Researcher: Which surface of the target does this nanobody cover?

Modeller: It covers a patch on a SnoaL-like domain-containing protein from Bacteroidota, where a helix leads into an acidic strand, flanked by loops and another helix. All structures and binding effects here come from prediction, not laboratory measurement.

Researcher: The target sequence is: MNTQQVANRLVELCRQGENMQALKELYAQDIVSKEMPGSPNEVTSGIDAVIKKSEDWYASVEEYHGGEISEPVVAENHFSCTMKMDCTFKEQGRMQIEEVCVYKVNDGKITEEQFFYSMPN

The starting nanobody is: EVQLVESGGGVVQPGGSLRLSCAASGFTLSSSRMYWYRQAAGIERELIASIQIMNIAEYVDSVKGRFTISRDNSENTMYLQMNSLRAEDTGLYYCARRDSRETARDDDDDLEYFYWGQGTLVTVSS

The two are predicted to dock like this:
């Protein structure tokens, strides 16, 4: 798969709520996942750890109210999209989350992901 | 309007099995964390199991390995499969959903902020 095909497949799976399938299908074993500097889980390495991070995030959700994911924008071996989510978290209450997601592709697999969002002070 | 209707309770011998159902309306069951509680006579309701929006289940120690929570999103229904039933499992079983209009809380034991079904009675007796 080329970068455009990986990007389209990721967005397709996420829109279908198949986020865990996307990790199995599209992520490299040595994936590196990055959050904003200074955040919890700033860097997570390896597919098992990234799966665990995703599972912990879903465990924190009391209710999912909806969301949007943009069409991907592709440049050579990178692509990006935006994600919006409206969730009630078990301990944080209802929040609306919006982020830019950037992905690097190598040999048809996502090898890096990085999420960008505003950090509260 | 949120409604939950439990069914499938009955009388069973120790070691037996029952499958409880929780039919949901007024919300999409798969988009919400869901809970099973039980209440023995004269005792407060106790949490026994929950299922997250990605279908990962959690259980209290007293039922782990014997009870299995699942759901069928096409029927908007949650299930509790109860195996190896014991006399101490006797009680009224409720499915529940937290009211999502609440502010964040540190304590999940505040049961007044839950939507409840009417309950279904499970009696384990020889």
């Amino acid at each position: 798969m080329n970068t455009q095909q990986v990007a389209n497949r990721l967005v397709e799976l996420c829109r279908q709520g198949e986020n865990m399938q996307a990790l199995k299908e599209l992520y490299a074993q040595d994936i590196v996942s990055k959050e904003m500097p200074g955040s919890p889980n700033e860097v997570t390495s390896g597919i098992d750890a990234v799966i665990k991070k995703s599972e912990d995030w879903y465990a924190s959700v009391e209710e999912y109210h909806g969301g949007e994911i943009s069409e991907p924008v592709v440049a050579e071996n990178h692509f990006s999209c935006t994600m919006k989510m409206d969730c009630t978290f078990k301990e944080q209450g209802r929040m609306q989350i919006e982020e830019v997601c950037v992905y690097k592709v190598n040999d048809g697999k996502i090898t890096e992901e990085q999420f960008f969002y505003s950090m509260p002070n | 309007e949120v409604q939950l209707v439990e069914s499938g309770g009955g009388v069973v011998q120790p070691g037996g099995s029952l499958r409880l159902s929780c039919a949901a309306s007024g919300f999409t069951l798969s988009s919400s964390r869901m809970y099973w509680y039980r209440q023995a006579a004269g005792i407060e309701r106790e949490l026994i199991a929950s299922i997250q929006i990605m279908n990962i289940a959690e259980y209290v120690d007293s039922v782990k390995g014997r009870f299995t929570i699942s759901r069928d999103n096409s029927e908007n229904t949650m299930y509790l499969q109860m195996n190896s039933l014991r006399a101490e499992d006797t009680g009224l079983y409720y499915c529940a959903r937290r009211d999502s209009r609440e502010t964040a809380r540190d304590d999940d034991d505040d049961l007044e902020y839950f939507y409840w079904g009417q309950g279904t009675l499970v009696t384990v007796s020889s």

Numbering runs sequentially along each chain, without an antibody scheme. How does the first round, R33Y in CDR1, fare?

Modeller: It is predicted to bind worse. The binder's Arg33 hydrogen-bonds to the target's Ala59 backbone, and both rests against Glu62 and pairs backbones with it. The tyrosine variant cannot be placed reliably, so which contacts survive is unknown.

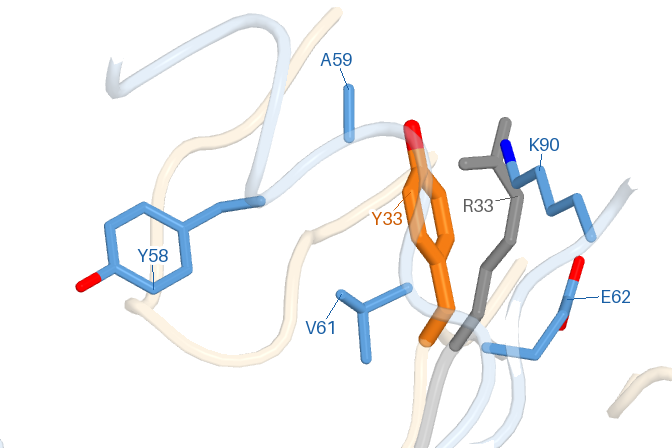
R33Y near target Ala59, Glu62 and Lys90, with the old side chain gray, the new orange and target residues blue. In every panel, a dashed line is a polar contact in that particular model; a bond that most other predictions lack is treated as absent in the text.

Researcher: What about R33Y/M54L, adding a CDR2 substitution?

Modeller: The pair underperforms the starting design in silico. The binder's Met54 ordinarily lies against target Met20 and Tyr58. Leucine is also hydrophobic, but it does not rescue R33Y, and the binding geometry is again uncertain.

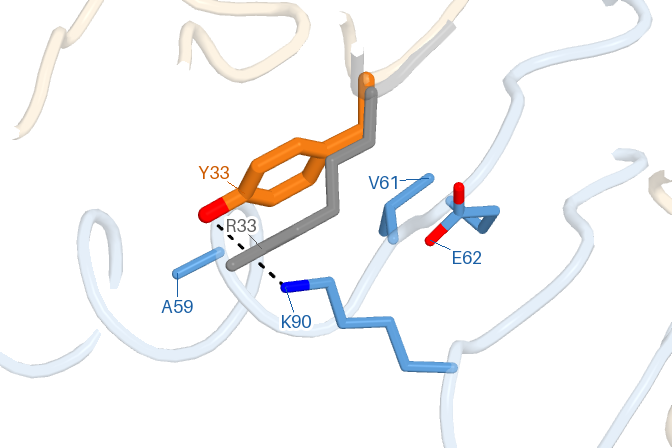
R33Y beside target Ala59, Val61, Glu62 and Lys90.

Researcher: And R97Y/R105Y/D108E in CDR3?

Modeller: That is far inferior by the score, with no dependable pose. The binder's Arg97 forms a salt bridge with target Glu63, whereas Arg105 and Asp108 only graze the target around Lys90. Losing the bridge may contribute, but no substitution is isolated.

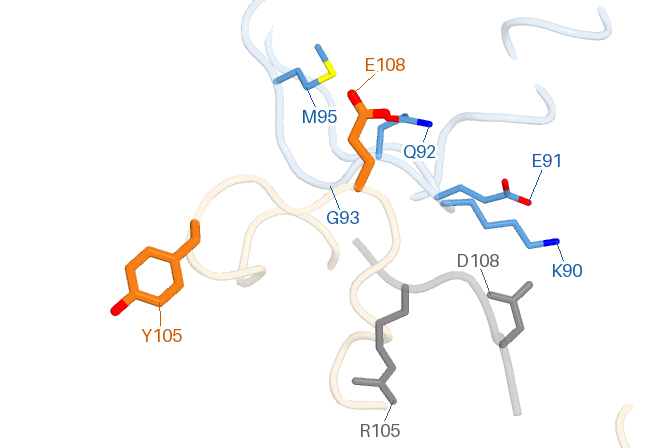
D108E and R105Y laid onto the earlier pose, near target Lys90, Glu91 and Gln92.

Researcher: What does R33K do?

Modeller: It is predicted to be damaging, and its placement is unresolved. Lysine keeps the positive charge, so I infer that charge alone does not account for arginine's fit beside target Ala59 and Glu62.

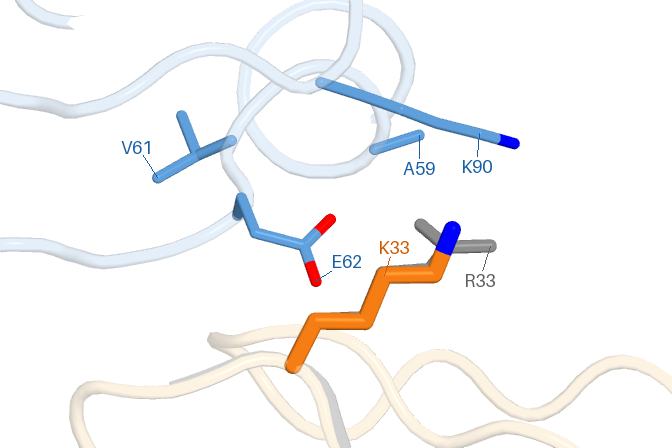
R33K laid onto the earlier pose, beside target Ala59 and Glu62.

Researcher: How about S32D, next door?

Modeller: It underperforms in silico. The binder's Ser32 sits against target Glu63, with Glu62 nearby. Aspartate would plausibly be repelled by those acids, though there is no trustworthy pose to show it.

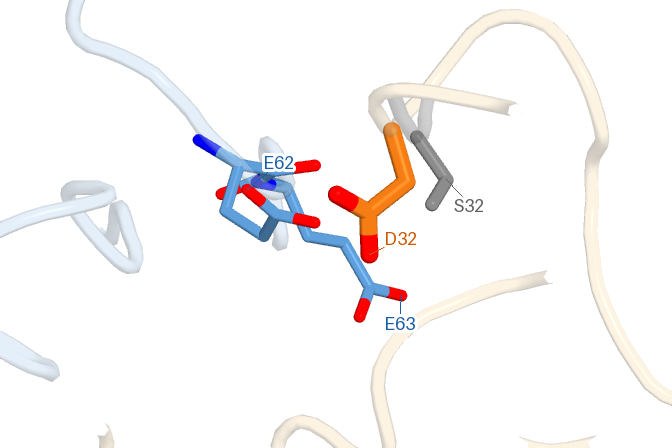
S32D laid onto the earlier pose, with target Glu62 and Glu63.

Researcher: What happens with Q52N/M54Q in CDR2?

Modeller: Predicted binding is worse. The binder's Gln52, which touches target Ala59, becomes shorter, while position 54, beside Met20 and Tyr58, becomes polar. The new contacts are uncertain, and this round cannot separate the two effects.

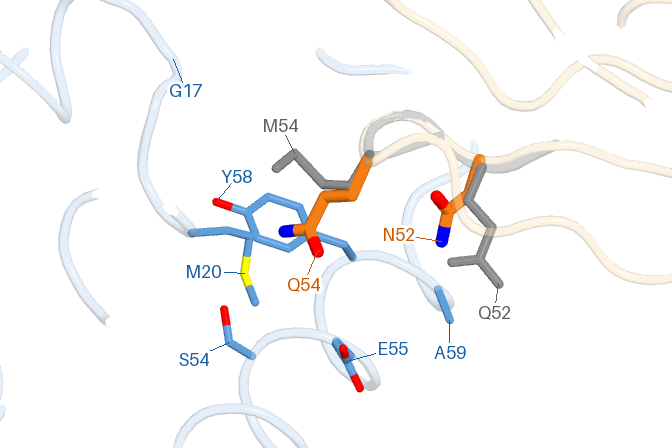
Q52N/M54Q laid onto the earlier pose, near target Met20, Tyr58 and Ala59.

Researcher: And R105K?

Modeller: It is predicted to be tolerated, ranking about level with the start. The binder's Arg105 only brushes target Lys90 and Glu91, and lysine makes no lasting contact.

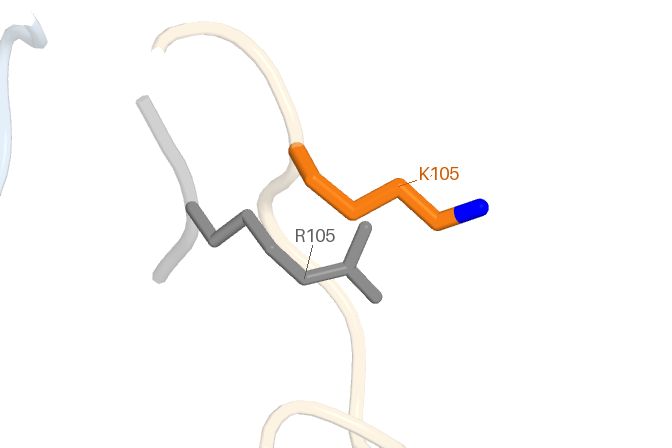
R105K, with no target residue close enough to draw.

Researcher: What about reversing that charge with R105D?

Modeller: The result is comparable by the score. Aspartate likewise finds no steady partner, suggesting that charge here matters little. Neither substitution is kept.

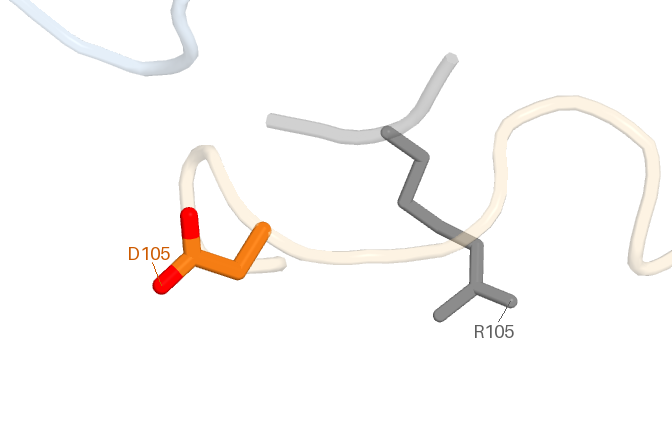
R105D, with the old binder laid onto the new pose and no target residue within drawing range.

Researcher: How does S31Y/Q52L/R105D compare?

Modeller: It is inferior by the score, so the start remains the incumbent. There, the binder's Ser31 pairs backbones with target Tyr64 and Gln52 meets Ala59; the variant has no reliable placement. Since R105D alone is neutral, suspicion falls on the bulky tyrosine, the nonpolar leucine or both.

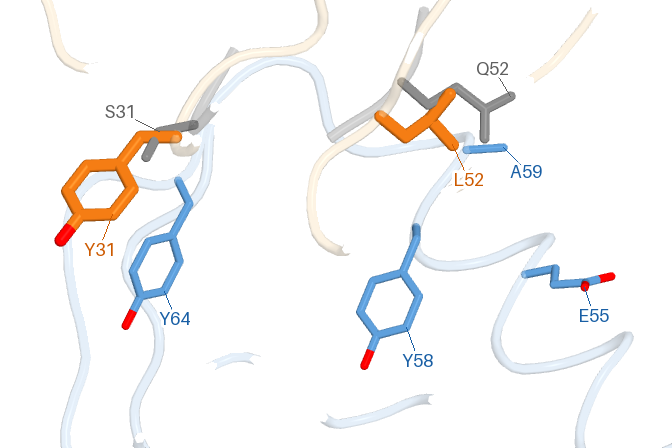
S31Y and Q52L near target Tyr58, Ala59 and Tyr64.

Researcher: And M54Q by itself?

Modeller: It outperforms the incumbent in silico and replaces it. Glutamine preserves methionine's packing against target Met20 and Tyr58, adds Asn19, and hydrogen-bonds to the backbones of Gly17, Asn19 and Met20. Its amide apparently satisfies polar groups that methionine cannot. This also implicates Q52N in the earlier pair's decline.

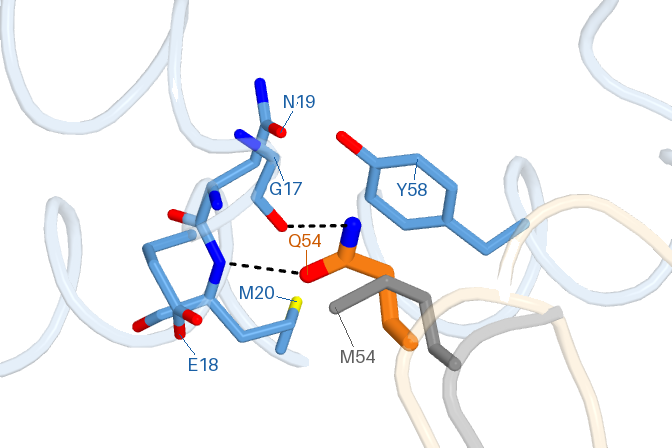
M54Q among target Gly17, Asn19, Met20 and Tyr58.

Researcher: On that background, what does S32R do?

Modeller: It is predicted to bind better and is carried forward. The incumbent's Ser32 hydrogen-bonds to the target's Glu62 backbone; arginine lies against Glu62 and Glu63 and forms salt bridges with both, although the binder's Arg97 loses its own bridge. A preference for positive charge here would also explain S32D.

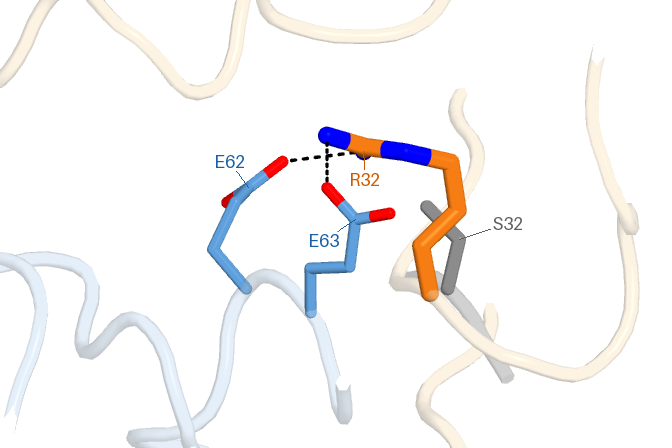
S32R beside target Glu62 and Glu63.

Researcher: What about two prolines, Y35P/S100P, in CDR1 and CDR3?

Modeller: Together they are superior by the score, and both are kept. The binder's Tyr35 and Ser100 give up hydrogen bonds to target Glu62 and Glu63, respectively. Pro35 makes no steady contact, but Pro100 nestles against Glu62 and Thr88. The binder's Arg33 also gains a salt bridge to Glu62, and its Ile53 reaches target Tyr64. Proline may helpfully stiffen CDR3, but neither substitution can take sole credit.

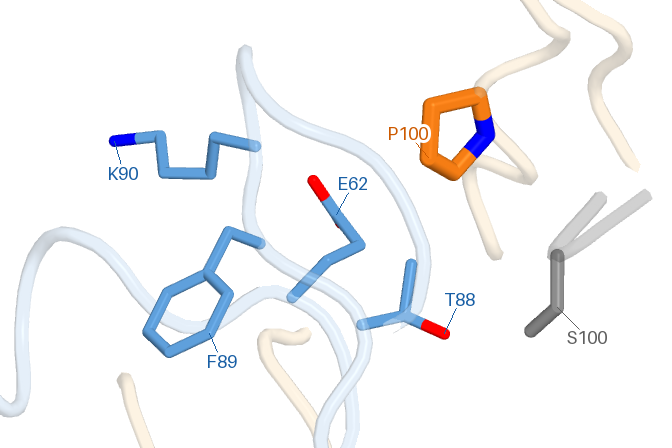
S100P near target Glu62 and Thr88, with the old binder laid onto the new pose.

Researcher: How does R33T/P35Y/A104T fare?

Modeller: The combination is predicted to be advantageous and becomes the incumbent. The binder's Thr33 retains backbone pairing with target Glu62 and hydrogen-bonds to the Val61 backbone. Arginine's salt bridge goes, but so does its positive charge beside target Lys90. Restored Tyr35 again touches and hydrogen-bonds to Glu62, while binder position 104 has no stable contact before or after. Either CDR1 change could explain the gain.

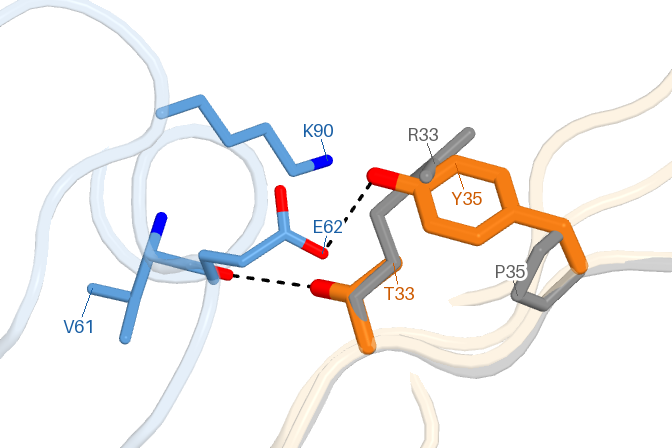
R33T and P35Y with target Val61, Glu62 and Lys90.

Researcher: And S31G/R97H?

Modeller: It underperforms heavily in silico. The binder's Gly31 keeps serine's backbone bond to target Tyr64, and His97 loses only a glancing contact with Glu63. However, the binder's Arg32 loses its packing and salt bridge with Glu62. Glycine's flexibility or altered support from CDR3 might unsettle CDR1.

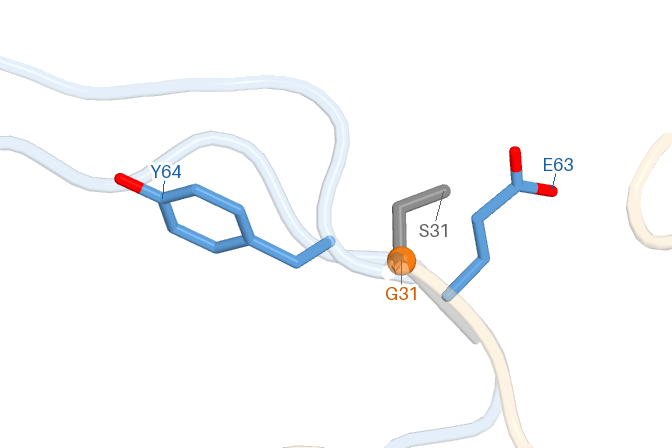
S31G beside target Glu63 and Tyr64.

Researcher: What comes of Q52W/P100N?

Modeller: It is predicted to bind far worse. The binder's Trp52 still meets target Tyr58 and Ala59 but lacks the hydrogen bond that Gln52 now makes to Lys90. Asn100 keeps contact with target Thr88 and trades Glu62 packing for a hydrogen bond to Glu63. The pose shifts, perhaps from added bulk or lost rigidity.

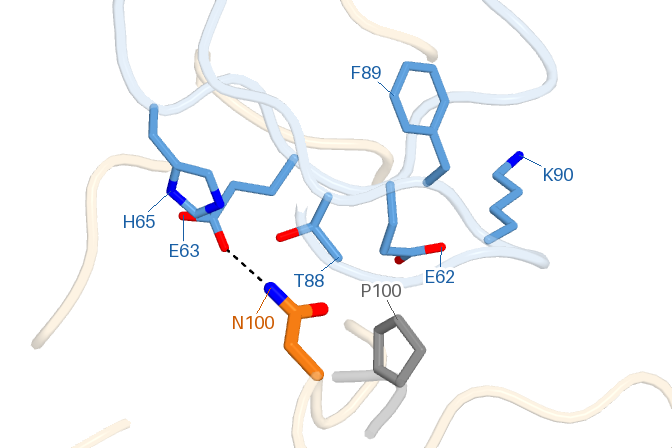
P100N near target Glu62, Glu63 and Thr88.

Researcher: And I53S in CDR2?

Modeller: That is predicted to be severely damaging. The binder's Ile53 fits against target Tyr58, Val61 and Tyr64, whereas serine merely skims Tyr58, and neighbouring Gln52 loses its contact with target Ala59. A small polar side chain probably leaves this hydrophobic patch unfilled.

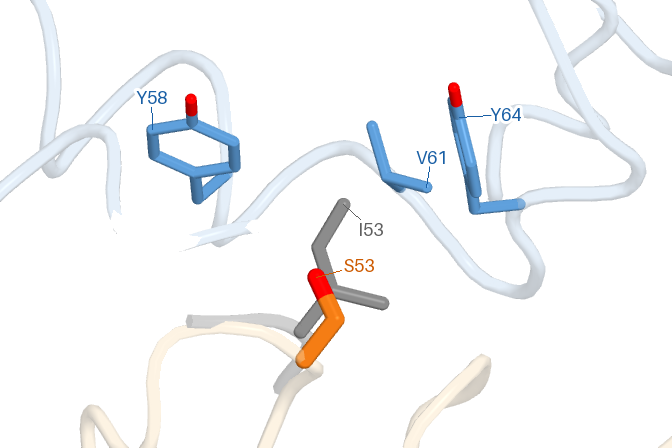
I53S with target Tyr58, Val61 and Tyr64.

Researcher: Which design is best overall?

Modeller: The one carrying S32R/R33T/M54Q/S100P/A104T, which is far superior to the start by the score and has a confidently predicted interface.

Its sequence is: EVQLVESGGGVVQPGGSLRLSCAASGFTLSSRTMYWYRQAAGIERELIASIQIQNIAEYVDSVKGRFTISRDNSENTMYLQMNSLRAEDTGLYYCARRDPRETTRDDDDDLEYFYWGQGTLVTVSS

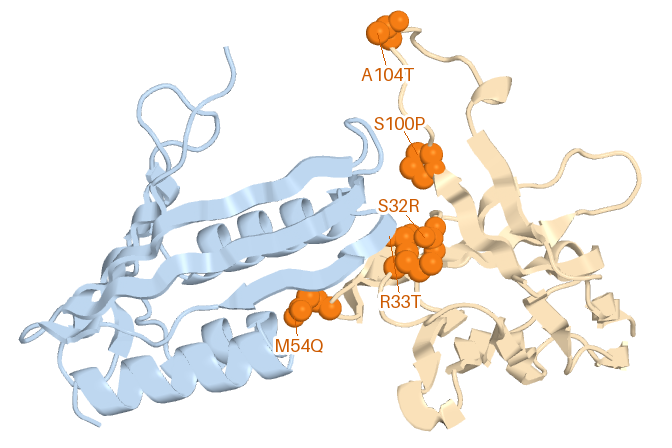
The final complex, with the target pale blue, the binder pale orange and side chains differing from the start as orange spheres.

Researcher: What does this target want from a binder?

Modeller: Along the acidic strand, the predictions favor backbone pairing through binder positions 31 and 33, a positive side chain at 32, and Tyr35 and Arg98 engaging target Glu62. Thr33 and Pro100 suit this region too, though only combinations support them. In CDR2, they favor hydrophobic bulk at 53, glutamine at 54 to reach the backbone around target Asn19, and glutamine retained at 52.

They disfavor an acid at binder position 32, tyrosine or lysine at 33, and serine at 53. Every combination replacing the binder's Ser31, Gln52 or Arg97 also underperforms in silico, so those warrant caution, while position 105 appears to accept either charge.